Nanobody mutations at the surface of an oyster mushroom metalloendopeptidase

The surface covered by this nanobody was a patch of loops, with parts of several helices, on the peptidyl-Lys metalloendopeptidase of Pleurotus ostreatus. It mixed acidic side chains, aromatic rings and accessible backbone.

Target sequence: ATFVGCSATRQTQLNAAASQAQTYAANALSYLNSHTSSTTRYTTWFGTFVTSRYNTVLSHFSSISSNTFSSYTFDCTCSDSGTYAFVNPSNFGYVTLCGAFWNAPVAGTDSRGGTLIHESSHFTRNGGTDDHVYGQAGAQSLARSNPAQAIDNADSHEYFAENNPALA

Starting nanobody: EVQLVESGGGLVQPGGSLRLSCAASGFEFEFFAMSWVRQAPGKGLEWVATIGGYKGTTDYVDSVKGRFTISRDNAKKSLYLQMNSLRAEDTAVYYCARRIDKPPGSFYRGQGTLVTVSS

Computed backbone of the complex, before any changes:
């Protein structure tokens, strides 16, 4: 990876996060390929299973899993404590990490690895998702009320990939 | 530091219109979803509308759909709420808000701008 303004400690944390994100993406894609009908995991994060929306989510994770996260550029110059990270969707592979990122676990819920899944989904080549809602409760509510928006929501992709707590 | 400054509130008659503005600074405005939230006298905060940073996708609470329009100007780092067909129940302090990722449900917000809808 390429680092902009990252301490040695943060470079180590980002290398671990990139490895975790690669695993999350591969596992999410594998799950979607092997579960081509409605499951609790899918409906919790993306709502009622409809073939066209499932194919959209599948295409997102297919594209994201093709990314090499260890080749990303990580920019550590943001100190905003209320933000995990952000990207410019047109500048593929460039992720800016902010203050909240460094207090997150490498895996779990709202994790460093999950944050990289979230941000990678914003890249236009990976699906170009937006931020409709944040947080697990909000994402689950969106899945129930508006599945069309849930499949366009970055946090929904993160929580599906993190799968914590695990769902079948 | 994140700063959000709301303006454009005032007294308006039922059926009238008002346009709220919010000037943002201290963050990369164009990459963040932005919201309007409001607080009626003696009540809790109510989410009104959100506009996404990446695609500009909008969503509204049902009570304002068709009457309110959220918009943004990324070059000016500004957020807007056009409020038409105002009703007495729209009386509130309106806050421009940017979500905080942690803890979930928290916001950066300004001091607010008062909208009073009264005959």
């Amino acid at each position: 990876a390429t680092f902009v303004g990252c301490s040695a400690t943060r470079q180590t944390q980002l290398n671990a996060a990139a490895s975790q994100a690669q695993t999350y993406a591969a596992n999410a894609l594998s799950y979607l390929n092997s579960h081509t009908s409605s499951t609790t995991r899918y409906t919790t994060w993306f709502g009622t299973f409809v073939t066209s929306r499932y194919n959209t989510v599948l295409s997102h994770f297919s594209s994201i899993s093709s990314n090499t996260f260890s080749s990303y550029t990580f920019d550590c110059t943001c100190s905003d404590s209320g933000t995990y990270a952000f990207v410019n969707p047109s500048n593929f592979g460039y992720v800016t990490l902010c203050g909240a990122f460094w207090n997150a676990p490498v895996a779990g819920t709202d994790s460093r690895g999950g944050t990289l899944i979230h941000e990678s989904s914003h890249f236009t080549r990976n699906g170009g998702t937006d931020d409709h809602v944040y947080g697990q409760a909000g994402a689950q509510s969106l899945a129930r009320s508006n599945p069309a928006q849930a499949i366009d929501n970055a946090d929904s992709h993160e929580y599906f990939a993190e799968n914590n707590p695990a769902l079948a | 530091e994140v700063q959000l400054v709301e303006s454009g509130g005032g007294l308006v008659q039922p059926g009238g219109s008002l346009r709220l503005s919010c000037a943002a600074s201290g963050f990369e405005f164009e990459f963040f979803a932005m919201s309007w939230v409001r607080q009626a006298p003696g009540k809790g905060l109510e989410w009104v509308a959100t506009i996404g940073g990446y695609k500009g996708t909008t969503d509204y609470v049902d009570s304002v759909k068709g009457r309110f329009t959220i918009s943004r100007d990324n070059a000016k780092k500004s957020l807007y709420l056009q409020m038409n067909s105002l009703r007495a129940e729209d009386t509130a302090v309106y806050y421009c808000a940017r979500r905080i990722d942690k803890p979930p449900g928290s916001f950066y917000r300004g001091q607010g701008t008062l909208v009073t809808v009264s005959s």

Every structure and binding outcome here was computed, and none was measured. Numbering runs sequentially along each chain rather than by an antibody scheme. At the start, CDR1 lay against target Phe86, CDR2 gathered around target Asp130, and CDR3 followed the target loop from Asp80 to Tyr84. Each variant was compared with the best design up to that point, called the parent sequence.

The first variant combined Gly52Thr in CDR2 with Pro104Leu in CDR3. The glycine had only grazed target Asp130 and Asp131, and the proline had no lasting contact. Predicted binding was greatly improved, and both mutations were kept. Thr52 hydrogen bonded to target Asp130 and rested against His132, while binder Gly53 and Thr57 lost their bonds to Asp130. Leu104 found no partner, so a small polar group filling space at 52 seemed the likelier cause, although it was not tested alone.

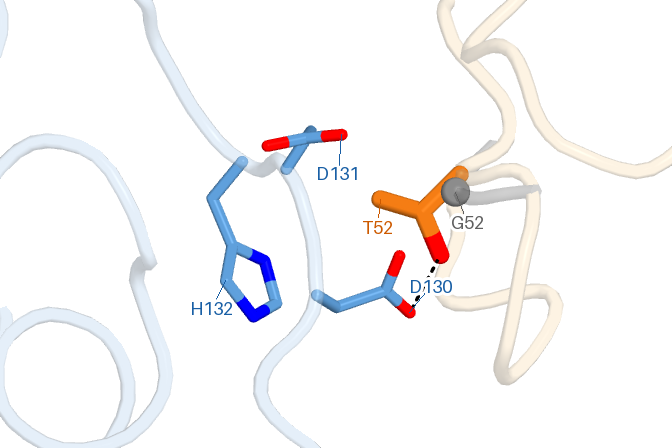
Gly52Thr beside target Asp130, Asp131 and His132, with the old side chain in gray, the new in orange and target residues in blue. Only one of the repeated predictions is pictured each time, with dashes for its possible hydrogen bonds; the description keeps to bonds found in a majority of the models.

Ile100Leu changed a CDR3 residue lying against target Gly82. Predicted affinity was slightly higher, and leucine was carried forward. It touched the same glycine, so the contacts did not explain the gain.

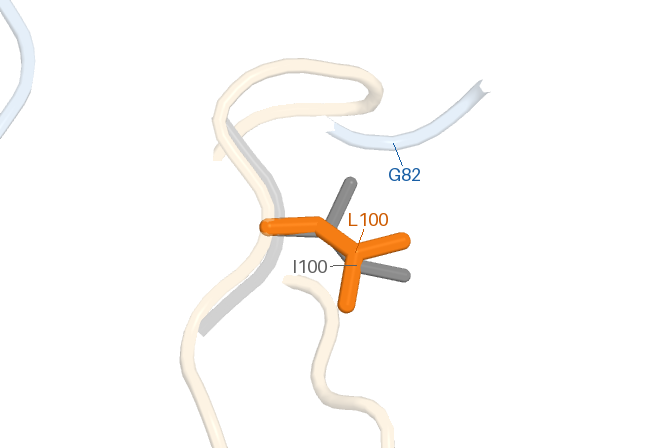
Ile100Leu next to target Gly82.

Next came Tyr54Arg with Asp101Ser. In CDR2, Tyr54 had bonded to the backbone of target Val87 and leaned on Pro89, His122 and Asp130. In CDR3, Asp101 had bonded to the backbone of target Gly82 and Tyr84. This was a poorer predicted binder and was dropped. Ser101 preserved those bonds, whereas Arg54 left target Val87 and His122 for Thr124. Losing the tyrosine's fit may have mattered in this background, but the two effects were not separated.

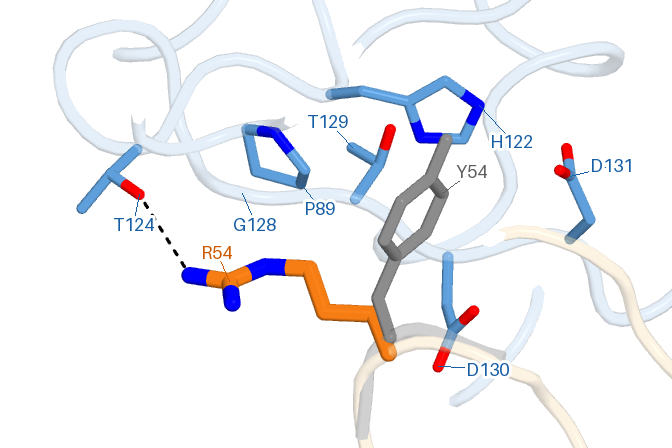
Tyr54Arg among target Pro89, His122, Thr124 and Asp130.

Phe32Met and Thr57Asn replaced a CDR1 ring resting on target Thr83 and Phe86 and a CDR2 residue touching target His132. Predicted binding was essentially unchanged, so the parent sequence stayed. Asn57 gained a hydrogen bond to target Asp130, while Met32 only brushed Thr83. The polar gain may have offset the lost aromatic packing.

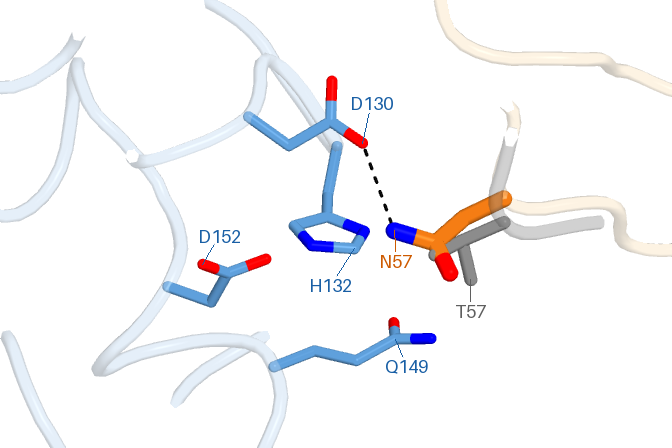
Thr57Asn with target Asp130, His132, Gln149 and Asp152.

Thr52His and Arg98Asn altered the threonine bonded to target Asp130 and a CDR3 arginine that formed a salt bridge with target Asp80 and a hydrogen bond with Thr83. Predicted affinity was far lower, and the pair was discarded. The nanobody could not be placed reliably, leaving no contacts to interpret. Crowding at 52 and loss of charge at 98 were both plausible causes.

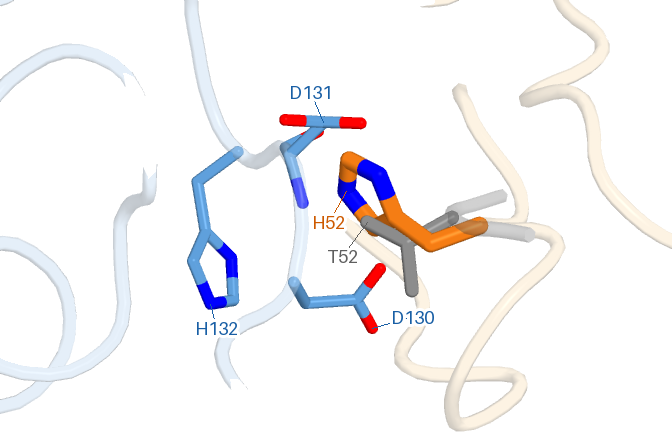
Thr52His with target Asp130, Asp131 and His132.

Phe32Glu and Tyr54His exchanged the rings that lay on target Phe86 and Pro89, respectively. Together they were predicted to be harmful, and neither was kept. Glu32 put a negative charge near target Asp80, and His54 retained the tyrosine's packing without its bond to target Val87. Repulsion between the acids probably contributed.

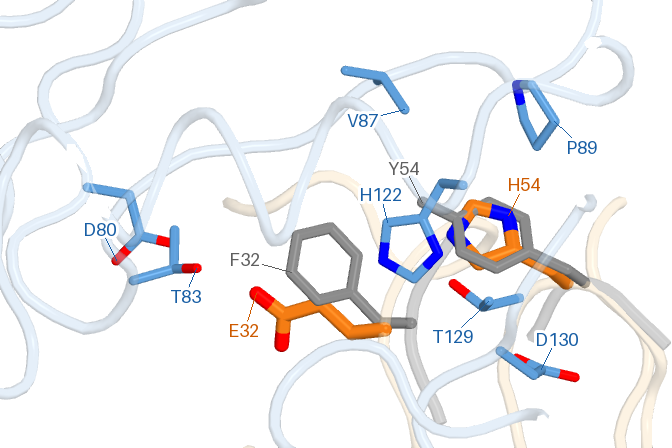
Tyr54His and Phe32Glu with target Asp80, Thr83, Val87, Pro89 and His122.

Lys55Arg changed a CDR2 lysine that paired with target Asp152 and bonded to the Gly128 backbone. Predicted affinity stayed about level, and lysine remained. Arginine reproduced both interactions, which probably explained the tie, although neighboring binder Tyr54 shifted its contacts.

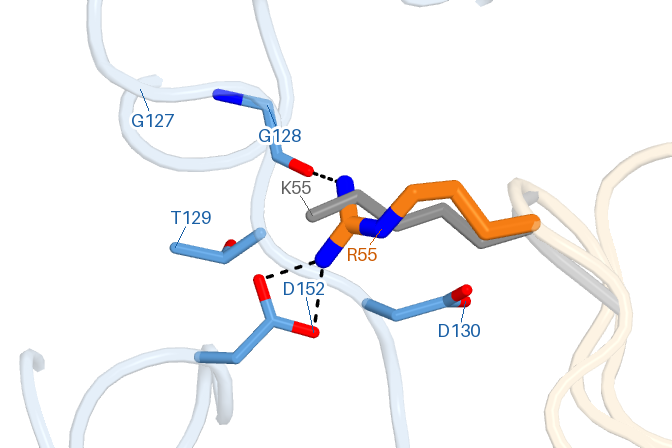
Lys55Arg near target Gly128, Asp130 and Asp152.

Gly53Ala was then paired with Tyr54Arg. The glycine had scarcely reached target Asp130, and the tyrosine still met Val87, Pro89 and His122. The pair was predicted to be harmless but was not adopted. The Ala53 backbone bonded to target Asp130, and Arg54 bonded to the backbone of target His122 and Gly128. Arginine could apparently be accommodated here, depending on the residues around it.

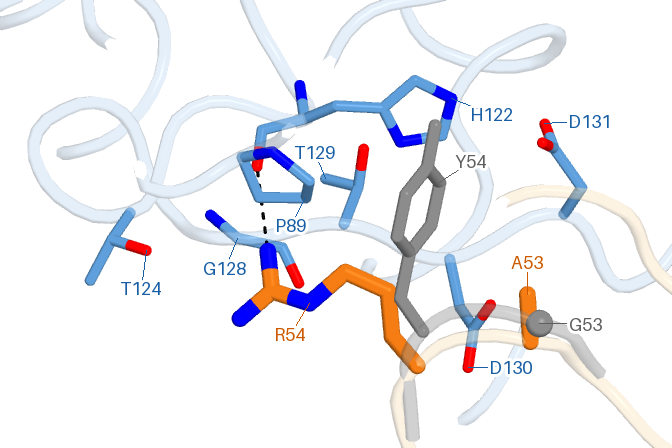
Tyr54Arg and Gly53Ala with target Pro89, His122, Gly128 and Asp130.

Arg98Tyr and Asp101Tyr replaced the partner of target Asp80 and the residue bonded to the backbone of target Gly82 and Tyr84. Predicted binding was sharply reduced, and the parent sequence stood. Tyr98 hydrogen bonded to target Asp80 but offered no opposing charge, and Tyr101 lost those backbone bonds. Either loss could have loosened CDR3.

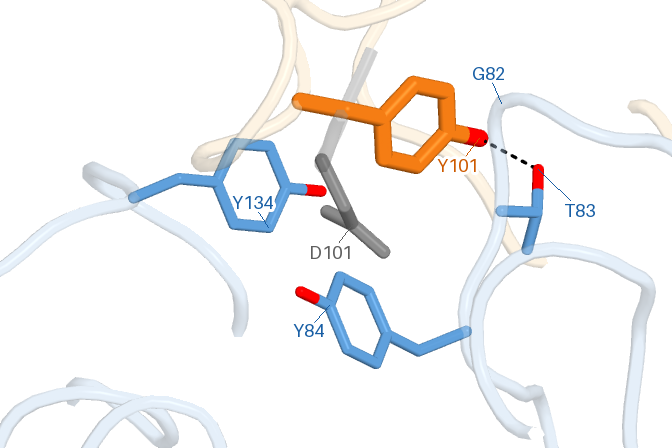
Asp101Tyr with target Gly82, Thr83, Tyr84 and Tyr134.

Arg99Trp and Asp101Phe also brought rings into CDR3. Arg99 had bonded to the target His132 backbone and touched Tyr134, while Asp101 lay along target Gly82 to Tyr84. Predicted binding hardly moved, and neither was retained. Trp99 made little contact, but Phe101 kept the backbone bond to target Gly82 and nestled against Tyr84 and Tyr134. Bulk at 101 thus seemed tolerable with that bond and binder Arg98 intact.

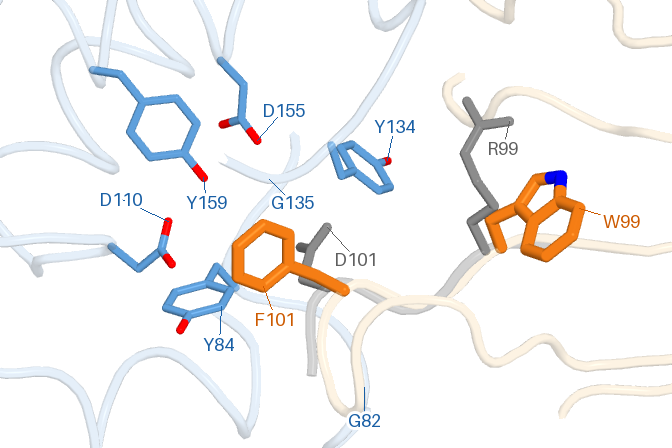
Asp101Phe and Arg99Trp with target Gly82, Tyr84, Asp110 and Tyr134.

Ala33Pro and Arg99Glu changed a CDR1 alanine just within reach of target Asp131 and the arginine beside target His132 and Tyr134. The result was a better predicted binder, which became the parent sequence. Pro33 packed against target Asp131 and Tyr134, while Glu99 stayed on Tyr134 without the His132 bond. Proline's added packing and rigidity may have helped, although the credit belonged to the pair.

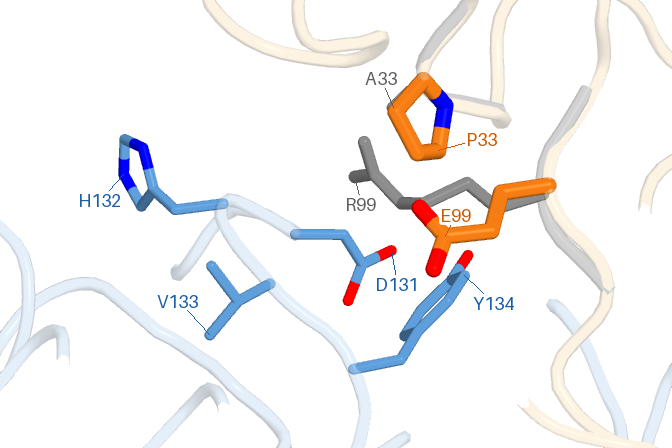
Arg99Glu and Ala33Pro beside target Asp131, His132 and Tyr134.

Tyr54Arg and Asp101Ser were tried again on this background. Tyr54 now touched target Pro89 and Asp130 but lacked its Val87 and His122 contacts, and Asp101 met target Gly82, Tyr84 and Tyr134. Predicted binding was slightly improved, and both were carried forward. Arg54 recovered the missing contacts and formed a salt bridge with target Asp131, while the Ser101 side chain bonded to the target Gly82 backbone. The same pair had earlier been predicted to be harmful, so the mutations at 33 and 99 had perhaps created a better setting for arginine near Asp131.

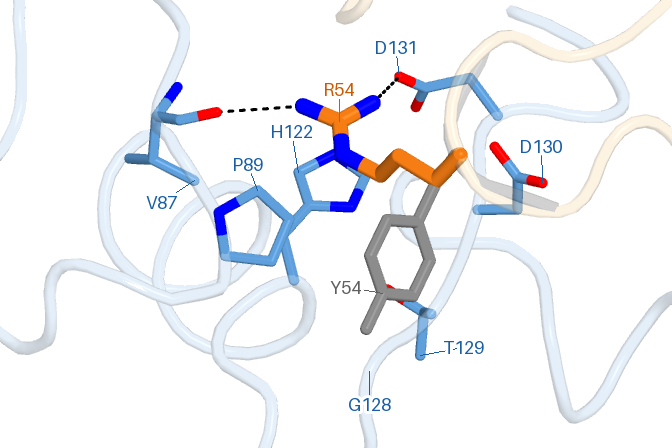
Tyr54Arg with target Val87, Pro89, His122, Asp130 and Asp131.

Glu28Ala and Pro103Gly involved a CDR1 residue touching target Phe86 and a CDR3 proline with no regular partner. Predicted affinity was much the same, and the parent sequence was retained. Ala28 still reached target Phe86, suggesting that this contact needed no charge, and Gly103 remained free.

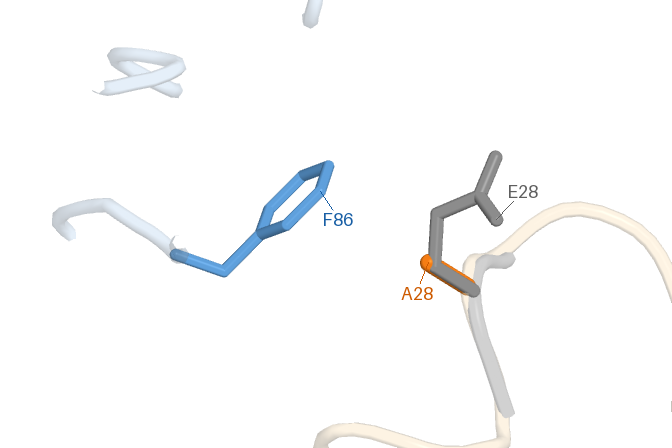
Glu28Ala next to target Phe86.

Pro103Gly was next combined with Ser106Gly, at CDR3 positions that both lacked persistent target contacts. This was predicted to be slightly helpful, and both glycines were kept. The Gly103 backbone bonded to target Asp110, which binder Lys102 now also touched, while Gly106 had no partner. Added flexibility may have let the loop settle, although Gly103 had not made this bond when paired with Ala28.

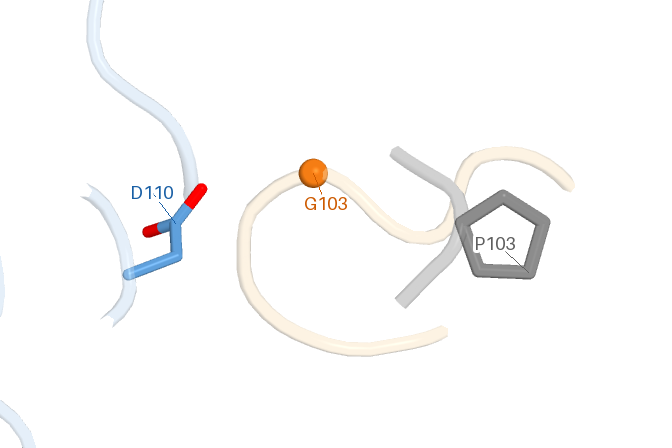
Pro103Gly near target Asp110, with the old binder overlaid on the new pose.

Arg98Lys and Gly103Asn changed the residues paired with target Asp80 and Asp110, respectively. With predicted binding effectively unchanged, neither was adopted. Lys98 maintained the salt bridge, and Asn103 bonded to target Asp110 and the Gln136 backbone. Positive charge at 98 appeared to matter more than which residue supplied it.

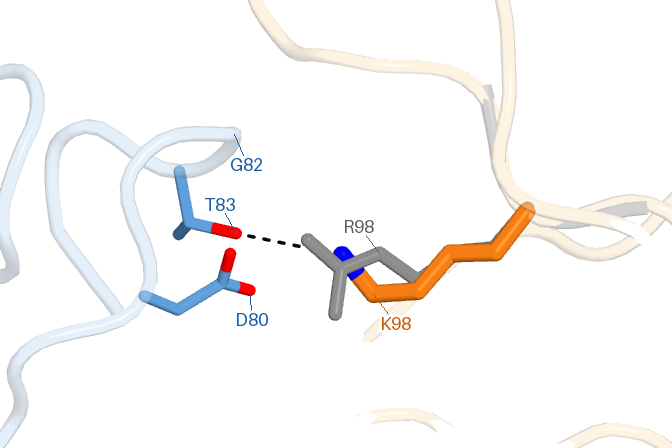
Arg98Lys with target Asp80, Gly82 and Thr83.

Lys55Phe replaced the lysine that reached target Asp152 and Gly128. It was predicted to be harmless, though the parent sequence stayed. Phe55 lost both interactions but kept the packing and backbone bond to target Asp130, implying that this salt bridge contributed little overall.

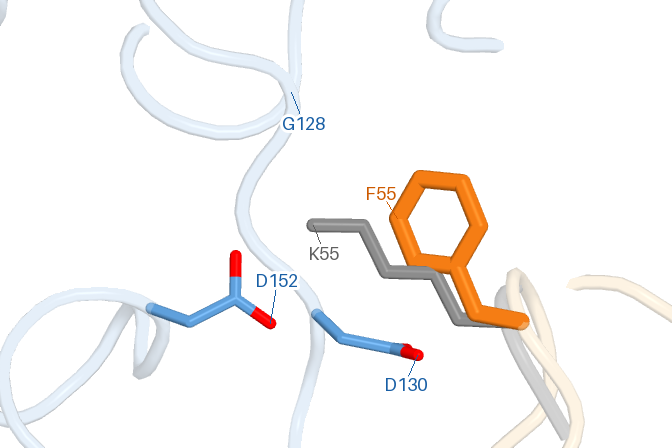
Lys55Phe near target Gly128, Asp130 and Asp152.

Phe31Tyr and Leu100Phe altered a CDR1 ring lying across target Phe86, Asn88 and Pro89 and the leucine on target Gly82. The variant was neither a better nor a poorer predicted binder and was set aside. Both positions held their packing, and Tyr31 added a hydrogen bond to target Asn88, which may merely have replaced one to water.

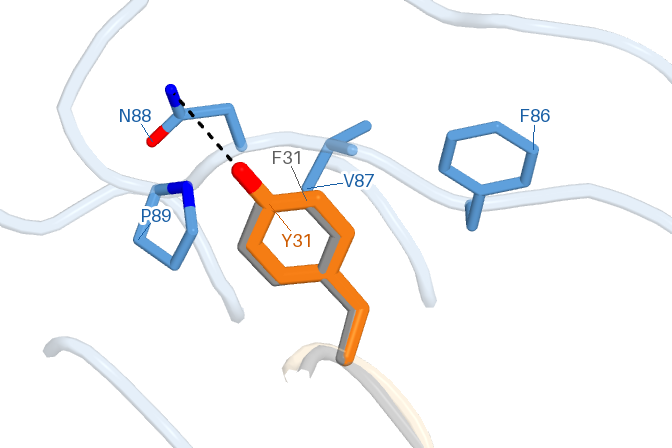
Phe31Tyr with target Phe86, Val87, Asn88 and Pro89.

Arg98Leu and Ser101Ile replaced the arginine paired with target Asp80 and the serine bonded to target Gly82 and Thr83. Predicted affinity was much lower, and both were rejected. Leu98 had no lasting contact, and binder Glu1 now lay near target Asp80, acid beside acid. Ile101 kept the Gly82 backbone bond but lost the bond to Thr83. Since phenylalanine had been tolerated at 101, the missing charge at 98 was the likelier cause.

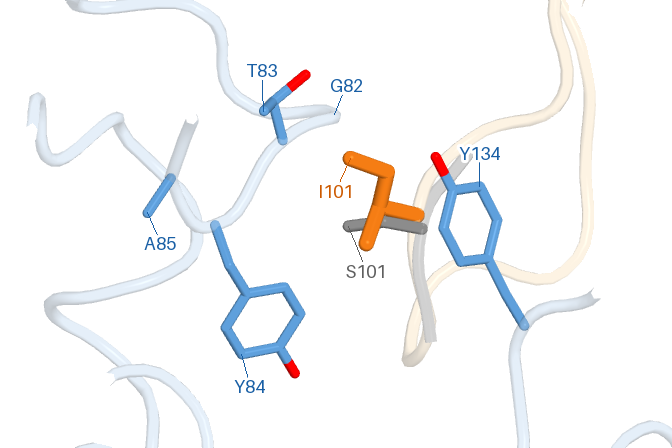
Ser101Ile with target Gly82, Thr83, Tyr84 and Tyr134.

The best design overall carried Ala33Pro, Gly52Thr, Tyr54Arg, Arg99Glu, Ile100Leu, Asp101Ser, Pro103Gly, Pro104Leu and Ser106Gly. It was a far better predicted binder than the starting nanobody, with a confidently modelled interface.

Its sequence: EVQLVESGGGLVQPGGSLRLSCAASGFEFEFFPMSWVRQAPGKGLEWVATITGRKGTTDYVDSVKGRFTISRDNAKKSLYLQMNSLRAEDTAVYYCARELSKGLGGFYRGQGTLVTVSS

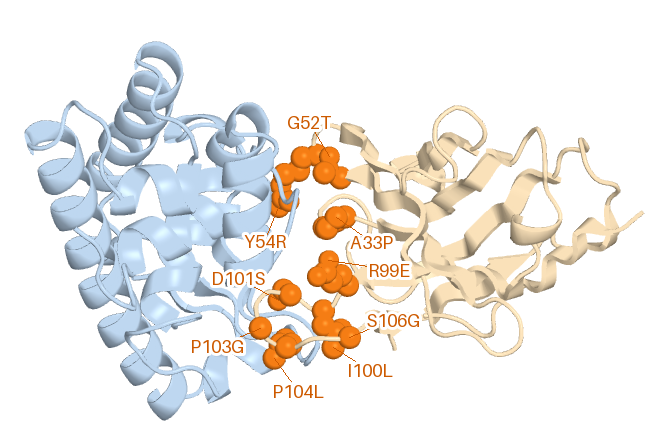
The whole final complex, with the target in pale blue, the binder in pale orange and side chains that differ from the start as orange spheres.

Taken together, the predictions favored a binder that engaged the target at both Asp80 and Asp130. The clearest preference was for arginine or lysine at binder position 98, facing Asp80. Every variant without that charge had much lower predicted affinity, although each carried a second mutation. Around target Asp130 and Asp131, they favored a small hydrogen bonding threonine at 52, proline at 33 together with glutamate at 99, and, once those were present, arginine at 54 together with serine at 101.

The favored design also kept aromatic rings at 31 and 32 against target Phe86, a hydrophobic residue at 100, and the backbone bond from 101 to target Gly82. With glycines at 103 and 106, its Lys102 paired with target Asp155 and Glu158, and its Leu104 had come to rest on target Tyr84 and Ala100. Binder positions 28 and 55 were permissive. The predictions argued against a neutral residue at 98 and, less certainly, against an acid at 32, a bulky ring at 52, or anything that pulled 101 off the target backbone.